Q: A proline sits among methionines, leucines and phenylalanines at this site on a phage gp6-like head-tail connector protein from Sphingobium.

The target sequence is MLFTLTPTAMPDGYGDALLSLDAAKLHLRVDDAEEDDLIEVLRDAALQLVEKFCSVRLGPVEGIVATFPAFGRGMNLGVGPVPTVTVTAVSYIGSDGEPVDLPAGSWRLSVDGALVPAPGTSWPTGGPVTVTFEAGYAADACPRPLIAAAKLALGHLYAMRDVAMEGEASGGMPAAFGLLCSGYRMPVL

The starting design, a 66-residue minibinder, is SKKLKKKRKKAFKALGKMFNKAYKNVLKNSSPEEAEKQIKYLKRFMKISFDILEDVFEKLEELEKQ

Predicted starting complex, target first:
Amino acid sequence: MLFTLTPTAMPDGYGDALLSLDAAKLHLRVDDAEEDDLIEVLRDAALQLVEKFCSVRLGPVEGIVATFPAFGRGMNLGVGPVPTVTVTAVSYIGSDGEPVDLPAGSWRLSVDGALVPAPGTSWPTGGPVTVTFEAGYAADACPRPLIAAAKLALGHLYAMRDVAMEGEASGGMPAAFGLLCSGYRMPVL
Amino acid sequence: SKKLKKKRKKAFKALGKMFNKAYKNVLKNSSPEEAEKQIKYLKRFMKISFDILEDVFEKLEELEKQ
């Protein structure tokens, strides 16, 4: 099932709550503030790399909107393990062209994280379908290995911006990154 | 800027060298079945990494304009 995610404004401080600028600078062994803007960009990019690789949000994000052309048997939201995803609303455009909100309790998430009808029910006929949901590990619940993977990625991104990267390229970084993310990846469709 | 474009070229080249080394390590150290799984993994990781690096340089260009 093809869907479109509508961009959602990120909470202020999302990156900093996961990997603070000070913690990022400590990892990079940077003492001054001259590169703070650069390091914030790279820190956010490192977190995004982990999120995209694992198909999860590392921190809590609300108001995420997925739009589907029609109801499908299972609608994949493309984010997070099941315990970190909560669907808060499902609506669709009915046959009369008017929006219809599904009642609470009309849906559930499958073990694979797909949105399916509640047991003993079926989807109505209509579309487009709009799904509003929350995703991500709860505050302070992000697994420590994922933060370590972000720090590893940050170190590499920071080193790559410096033309004086002297040693041979490290072929071990992708393996180390994958090991740190092991067990936290979700399948993507 | 010309300086940022040069840094971009160098960064993408460095990232490519890292993945080429990672591919070599997999092929050298793994059974054919395990290598196939790890190469599929690396292809996905590489695509995401290049996409992220592109986003980084777009953001850095925005900071230069301030």
């Amino acid at each position: 099932m093809l869907f479109t995610l509508t961009p959602t404004a990120m909470p202020d401080g999302y990156g900093d709550a996961l990997l603070s600028l000070d913690a990022a600078k400590l990892h990079l062994r940077v003492d001054d503030a001259e590169e703070d803007d650069l390091i914030e960009v790279l820190r956010d990019a490192a977190l995004q790399l982990v999120e995209k690789f694992c198909s999860v949000r590392l921190g809590p994000v609300e108001g995420i909107v997925a739009t589907f052309p029609a109801f499908g048997r299972g609608m994949n939201l493309g984010v997070g393990p099941v315990p970190t995803v909560t669907v808060t609303a499902v609506s669709y455009i009915g046959s009369d062209g008017e929006p219809v909100d599904l009642p609470a309790g009309s849906w559930r998430l499958s073990v694979d994280g797909a949105l399916v009808p509640a047991p003993g029910t079926s989807w109505p006929t209509g579309g487009p379908v709009t799904v509003t949901f929350e995703a991500g590990y709860a505050a302070d619940a992000c697994p420590r290995p994922l933060i370590a993977a972000a720090k590893l990625a940050l170190g590499h991104l920071y080193a790559m911006r410096d033309v004086a990267m002297e040693g041979e390229a490290s072929g071990g970084m992708p393996a180390a990154f994958g090991l740190l993310c092991s067990g936290y990846r979700m399948p993507v469709l | 800027s010309k300086k940022l474009k040069k840094k971009r070229k160098k960064a993408f080249k460095a990232l490519g060298k890292m993945f080429n080394k990672a591919y070599k390590n997999v092929l050298k150290n793994s059974s054919p079945e395990e290598a196939e799984k790890q190469i599929k993994y690396l292809k996905r990781f590489m695509k995401i990494s290049f996409d992220i690096l592109e986003d980084v340089f777009e953001k850095l260009e925005e900071l230069e304009k301030q």

How do they meet?

A: The binder's first helix lies against target M160 and P174, while its second runs from target F53 past L49 to D37. All structures and binding effects here are computed predictions, not experimental measurements. Each mutant is compared with the template, the best design so far, and edits always refer to the binder.

Q: What do N25E, Y41W and S49A do?

A: Predicted affinity falls. W41 keeps the tyrosine's contact with target F53 but trades R185 for P174 and G178. E25 has no stable partner, and A49, like the serine, only grazes target L49. Binder F19 also leaves target P174, and binder R44 loses its hydrogen bond to the target's K52 backbone, so the larger ring may unsettle its neighbours. The template stays.

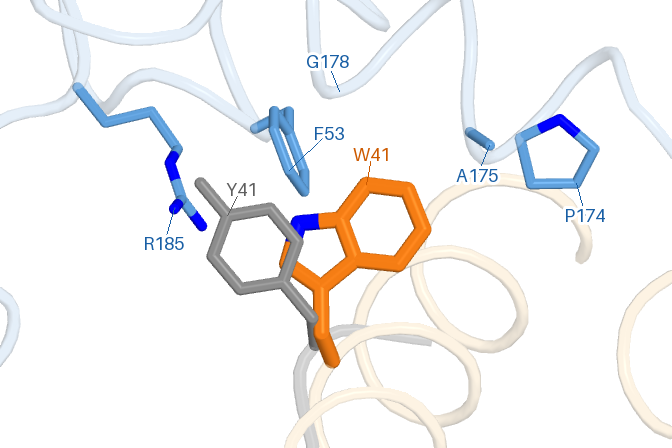
Y41W near target F53, P174, G178 and R185, with the old side chain gray, the new one orange and target residues blue. The close-ups each come from a single predicted structure, whose polar contacts are dashed; the description keeps to bonds found in a majority of the models.

Q: How about A11V, R44M and F45A?

A: Predicted binding is sharply reduced, and no reliable complex emerges. In the template, F45 nestles among target L49, F53, M173, P174 and F177. Alanine would leave that greasy hollow largely empty, and methionine cannot make R44's side-chain hydrogen bonds. Either loss could matter more than the change at A11, which just brushes target M160.

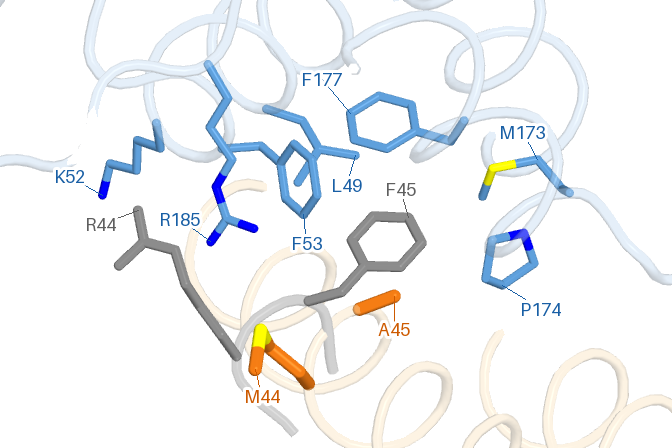
F45A and R44M with target L49, K52, F53, P174 and F177.

Q: And L15D, R44A, F45I and S49G?

A: Predicted affinity falls steeply, leaving the binder's placement uncertain. L15D puts a charge where leucine rests on target M160, R44A removes hydrogen bonding, and F45I replaces a flat ring with a smaller, branched group. Glycine may also loosen the helix. The blame cannot be divided.

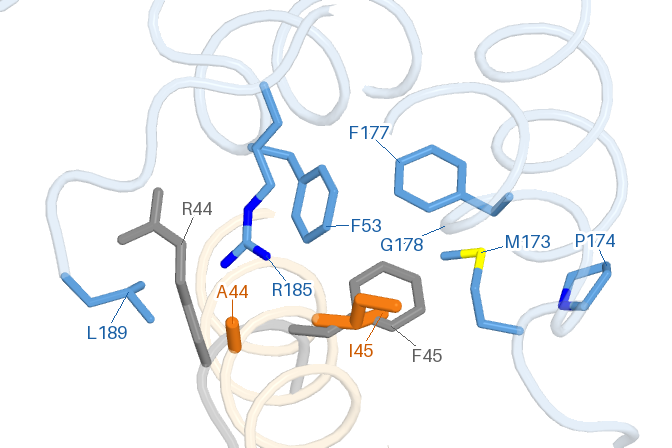
F45I and R44A beside target F53, M173, P174 and F177.

Q: What happens with K21N and N25D?

A: Predicted binding is improved, and this becomes the template. K21's salt bridge with target E168 gives way to a hydrogen bond from N21 to the target's A169 backbone, and binder K17 now touches A169 too. D25, much like the asparagine, only skims target G171. A short polar side chain may let the helix settle against this loop, though neither edit is tested alone.

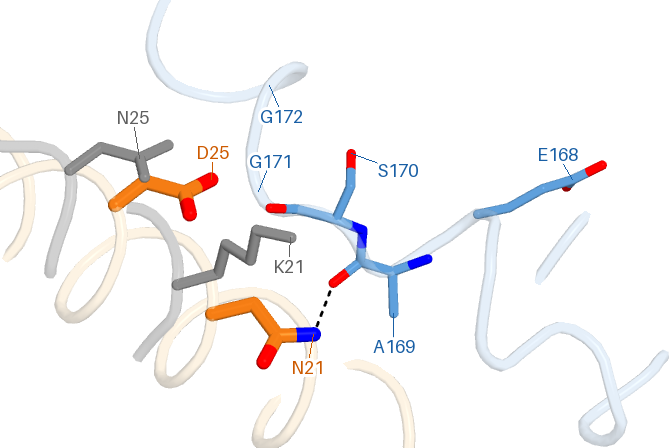
K21N and N25D along target E168, A169 and G171.

Q: What about A14L, R44N, F45Y and L63Y?

A: There is a large fall in predicted affinity, with no trustworthy arrangement. Asparagine may be too short to reach the target's K52 and F53 backbone as R44 does, and Y45 brings a hydroxyl to a nonpolar hollow. The other edits add bulk where the template meets target M160 and D37.

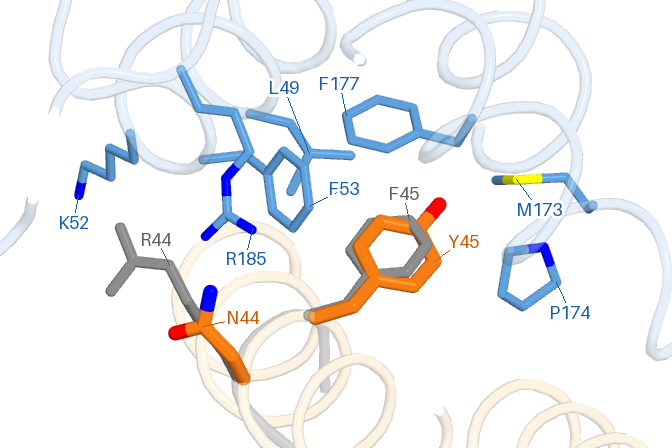
F45Y and R44N near target K52, F53, M173 and F177.

Q: How do D25T, Y41F, R44Y and I48M fare?

A: Predicted binding is greatly reduced, and the fit is unresolved. In this template Y41 hydrogen-bonds to the target backbone at P174 and G178, which phenylalanine's side chain cannot do. R44's bonds and I48's packing on target L49, K52 and F53 are at stake too, so the cause is unclear.

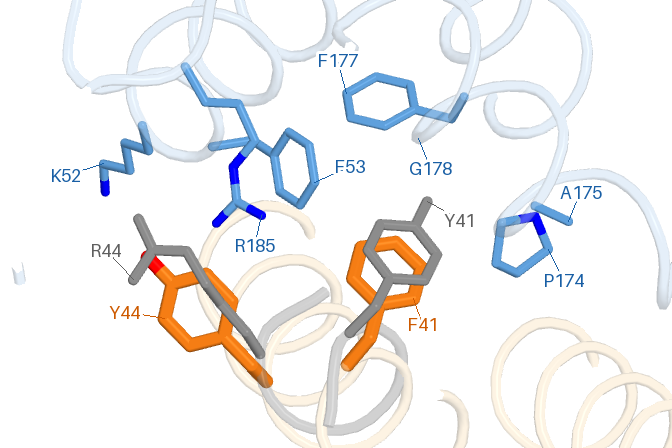
Y41F and R44Y with target K52, F53, P174 and G178.

Q: And A11V, F45W and L63A?

A: Predicted affinity drops heavily, without a dependable structure. Tryptophan may be too large for F45's place beside target M173 and F177. However, alanine also cuts back L63's reach toward target D37, and valine adds bulk near target M160.

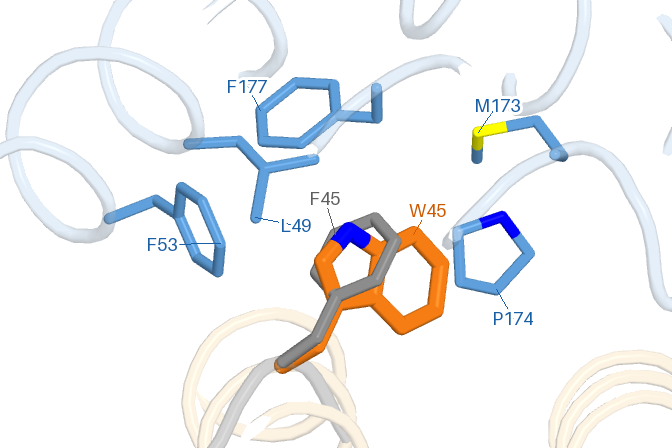
F45W among target L49, F53, M173, P174 and F177.

Q: What comes of F19I, A22S, Y41E and R44H?

A: Predicted affinity rises, and all four edits carry forward. S22 keeps alanine's packing on target G171 and P174 and adds a hydrogen bond to the G171 backbone. H44 retains the bond to the target's F53 backbone and forms one with target R185, where arginine had set like charges close together. E41 gives up tyrosine's bonds and only brushes target F53 and R185. I19 loses touch with target P174, and F45 with target L49. The new bonds and better charge balance plausibly outweigh these losses.

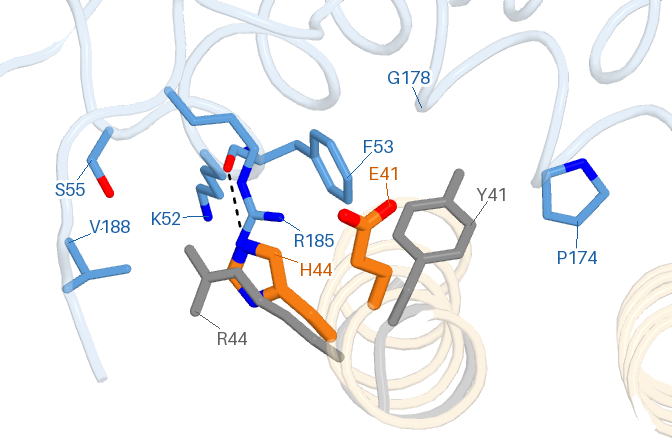
R44H and Y41E around target F53, P174 and R185.

Q: What do K7S, I48M and V56P give?

A: Predicted binding is strongly reduced, with no clear docking position. V56 rests on target L42, and proline there would probably kink the helix. Flexible methionine may also fit target L49, K52 and F53 less snugly than I48, while K7 has only a glancing contact with target R161 to lose.

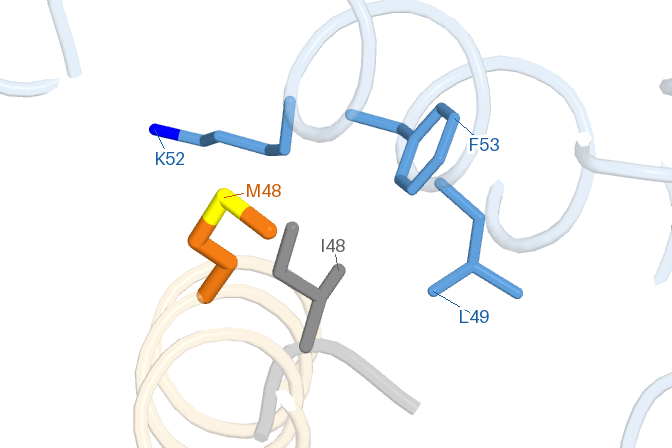
I48M against target L49, K52 and F53.

Q: How about E41Q, L42F, H44Y and F45Y?

A: Predicted affinity falls a long way, and the complex is poorly defined. These edits remove the negative charge near target R185, replace the histidine bonded to it, and enlarge two side chains lying on target P174. Crowding is a possible explanation.

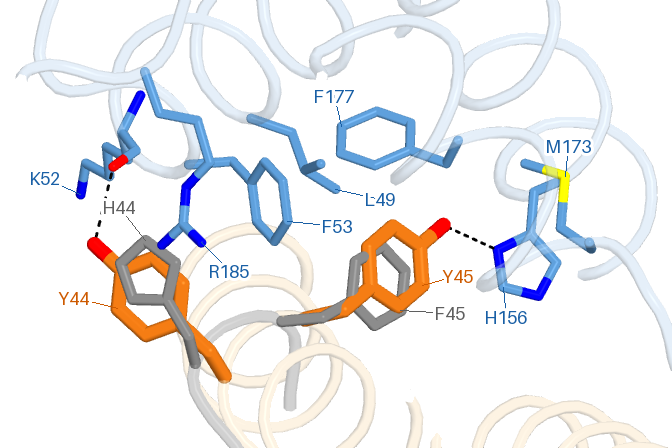
F45Y and H44Y near target F53, M173, F177 and R185.

Q: And A11V, K13N, F45Y and S49K?

A: Predicted binding is much reduced, and the binder shifts. Y45 keeps the phenylalanine's partners and adds target L49, K49 hydrogen-bonds to target H156, and V11 packs against target M160 and V163. Binder L53 and V56 pick up contacts too, while N13 has none that lasts. But binder M18 leaves target M173 and P174, and S22 stops packing on target G171. The gains seem to come at the cost of the first helix's seating.

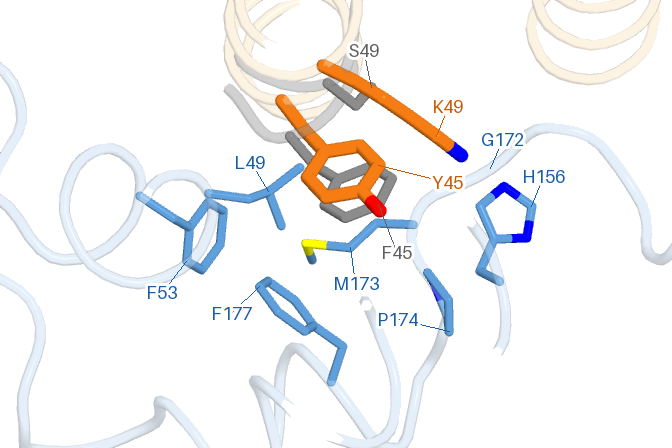
F45Y and S49K with target L49, F53, H156 and M173.

Q: What happens with K7R, M18F and K59F?

A: A steep fall in predicted affinity leaves no credible complex. M18 lies against target M173 and P174, where a rigid ring may not fit as a flexible chain does. K59F also replaces the lysine resting on target V41, whereas K7R keeps its charge.

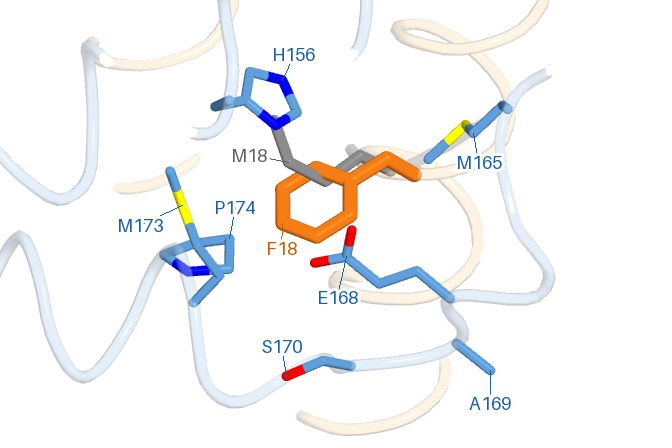
M18F beside target H156, M173 and P174.

Q: What about I48E and L63E?

A: Predicted binding is severely reduced, and where the binder sits is uncertain. I48E puts a charge against target L49 and F53, despite K52 being nearby. L63E brings an acid up to target D37. Both are plausible penalties.

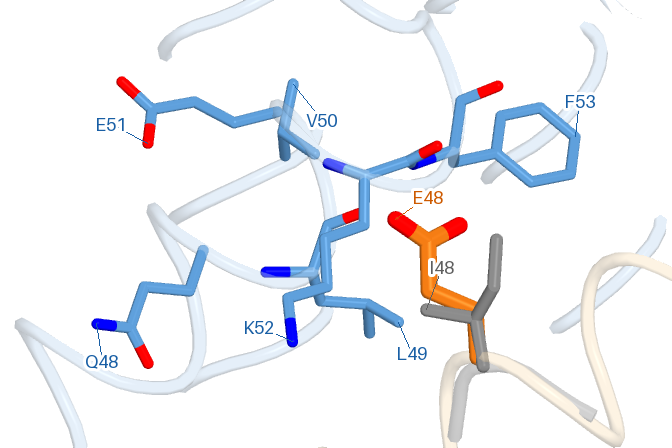
I48E near target L49, K52 and F53, with the mutant laid onto the template's pose.

Q: And A11P, K13M and D55S?

A: Predicted affinity falls markedly, which the contacts do little to explain. P11 grazes target M160 just as alanine does, and only faint contacts with target E166 and K52 disappear. Proline may strain the first helix.

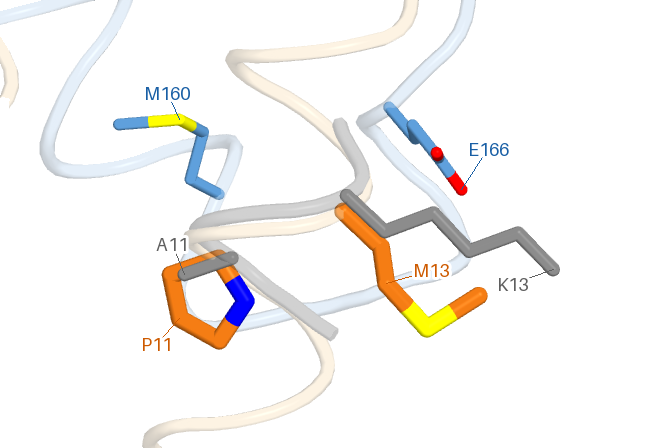
A11P and K13M near target M160 and E166.

Q: What do A14Y, S49A and D51E do?

A: Predicted binding is improved, making this the template. A14 touches target M160 and E166, whereas Y14 spreads over M160, M165 and A169 and hydrogen-bonds to target H156. Binder L53 now meets target M160 as well. A49 and E51 only brush target L49 and K52, respectively, so the tyrosine is the likeliest contributor, though it is not isolated.

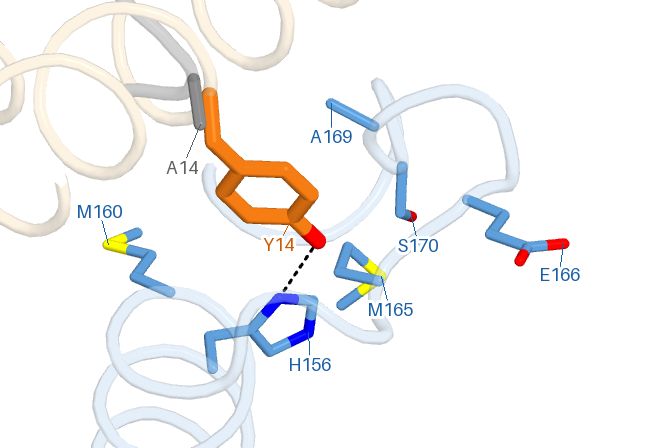
A14Y among target H156, M160, M165 and A169.

Q: Which design is best overall?

A: That last mutant, whose predicted binding is greatly improved over the start, with a confidently modelled interface. It carries A14Y, F19I, K21N, A22S, N25D, Y41E, R44H, S49A and D51E.

Its sequence is SKKLKKKRKKAFKYLGKMINNSYKDVLKNSSPEEAEKQIKELKHFMKIAFEILEDVFEKLEELEKQ

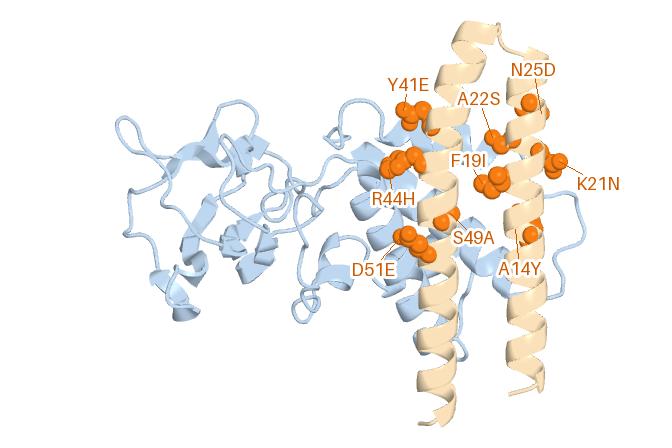
The final complex, with the target pale blue, the binder pale orange and side chains that differ from the start as orange spheres.

Q: What does this target want from a binder?

A: The predictions favor a nonpolar core: binder F45 against target F53, M173, P174 and F177, M18 and L42 on target P174, I48 and I52 along target L49, and L15 on target M160. Around it they favor a tyrosine at 14 reaching target H156, and short polar residues at 21 and 22 bonding to the target's backbone. Target R185 suits a histidine at 44 and a glutamate at 41, which forms a salt bridge with it in the final model.

They disfavor replacing F45 or I48, putting acids on nonpolar contacts, and placing proline inside either helix. Those warnings are inferences, since every mutant combines several edits.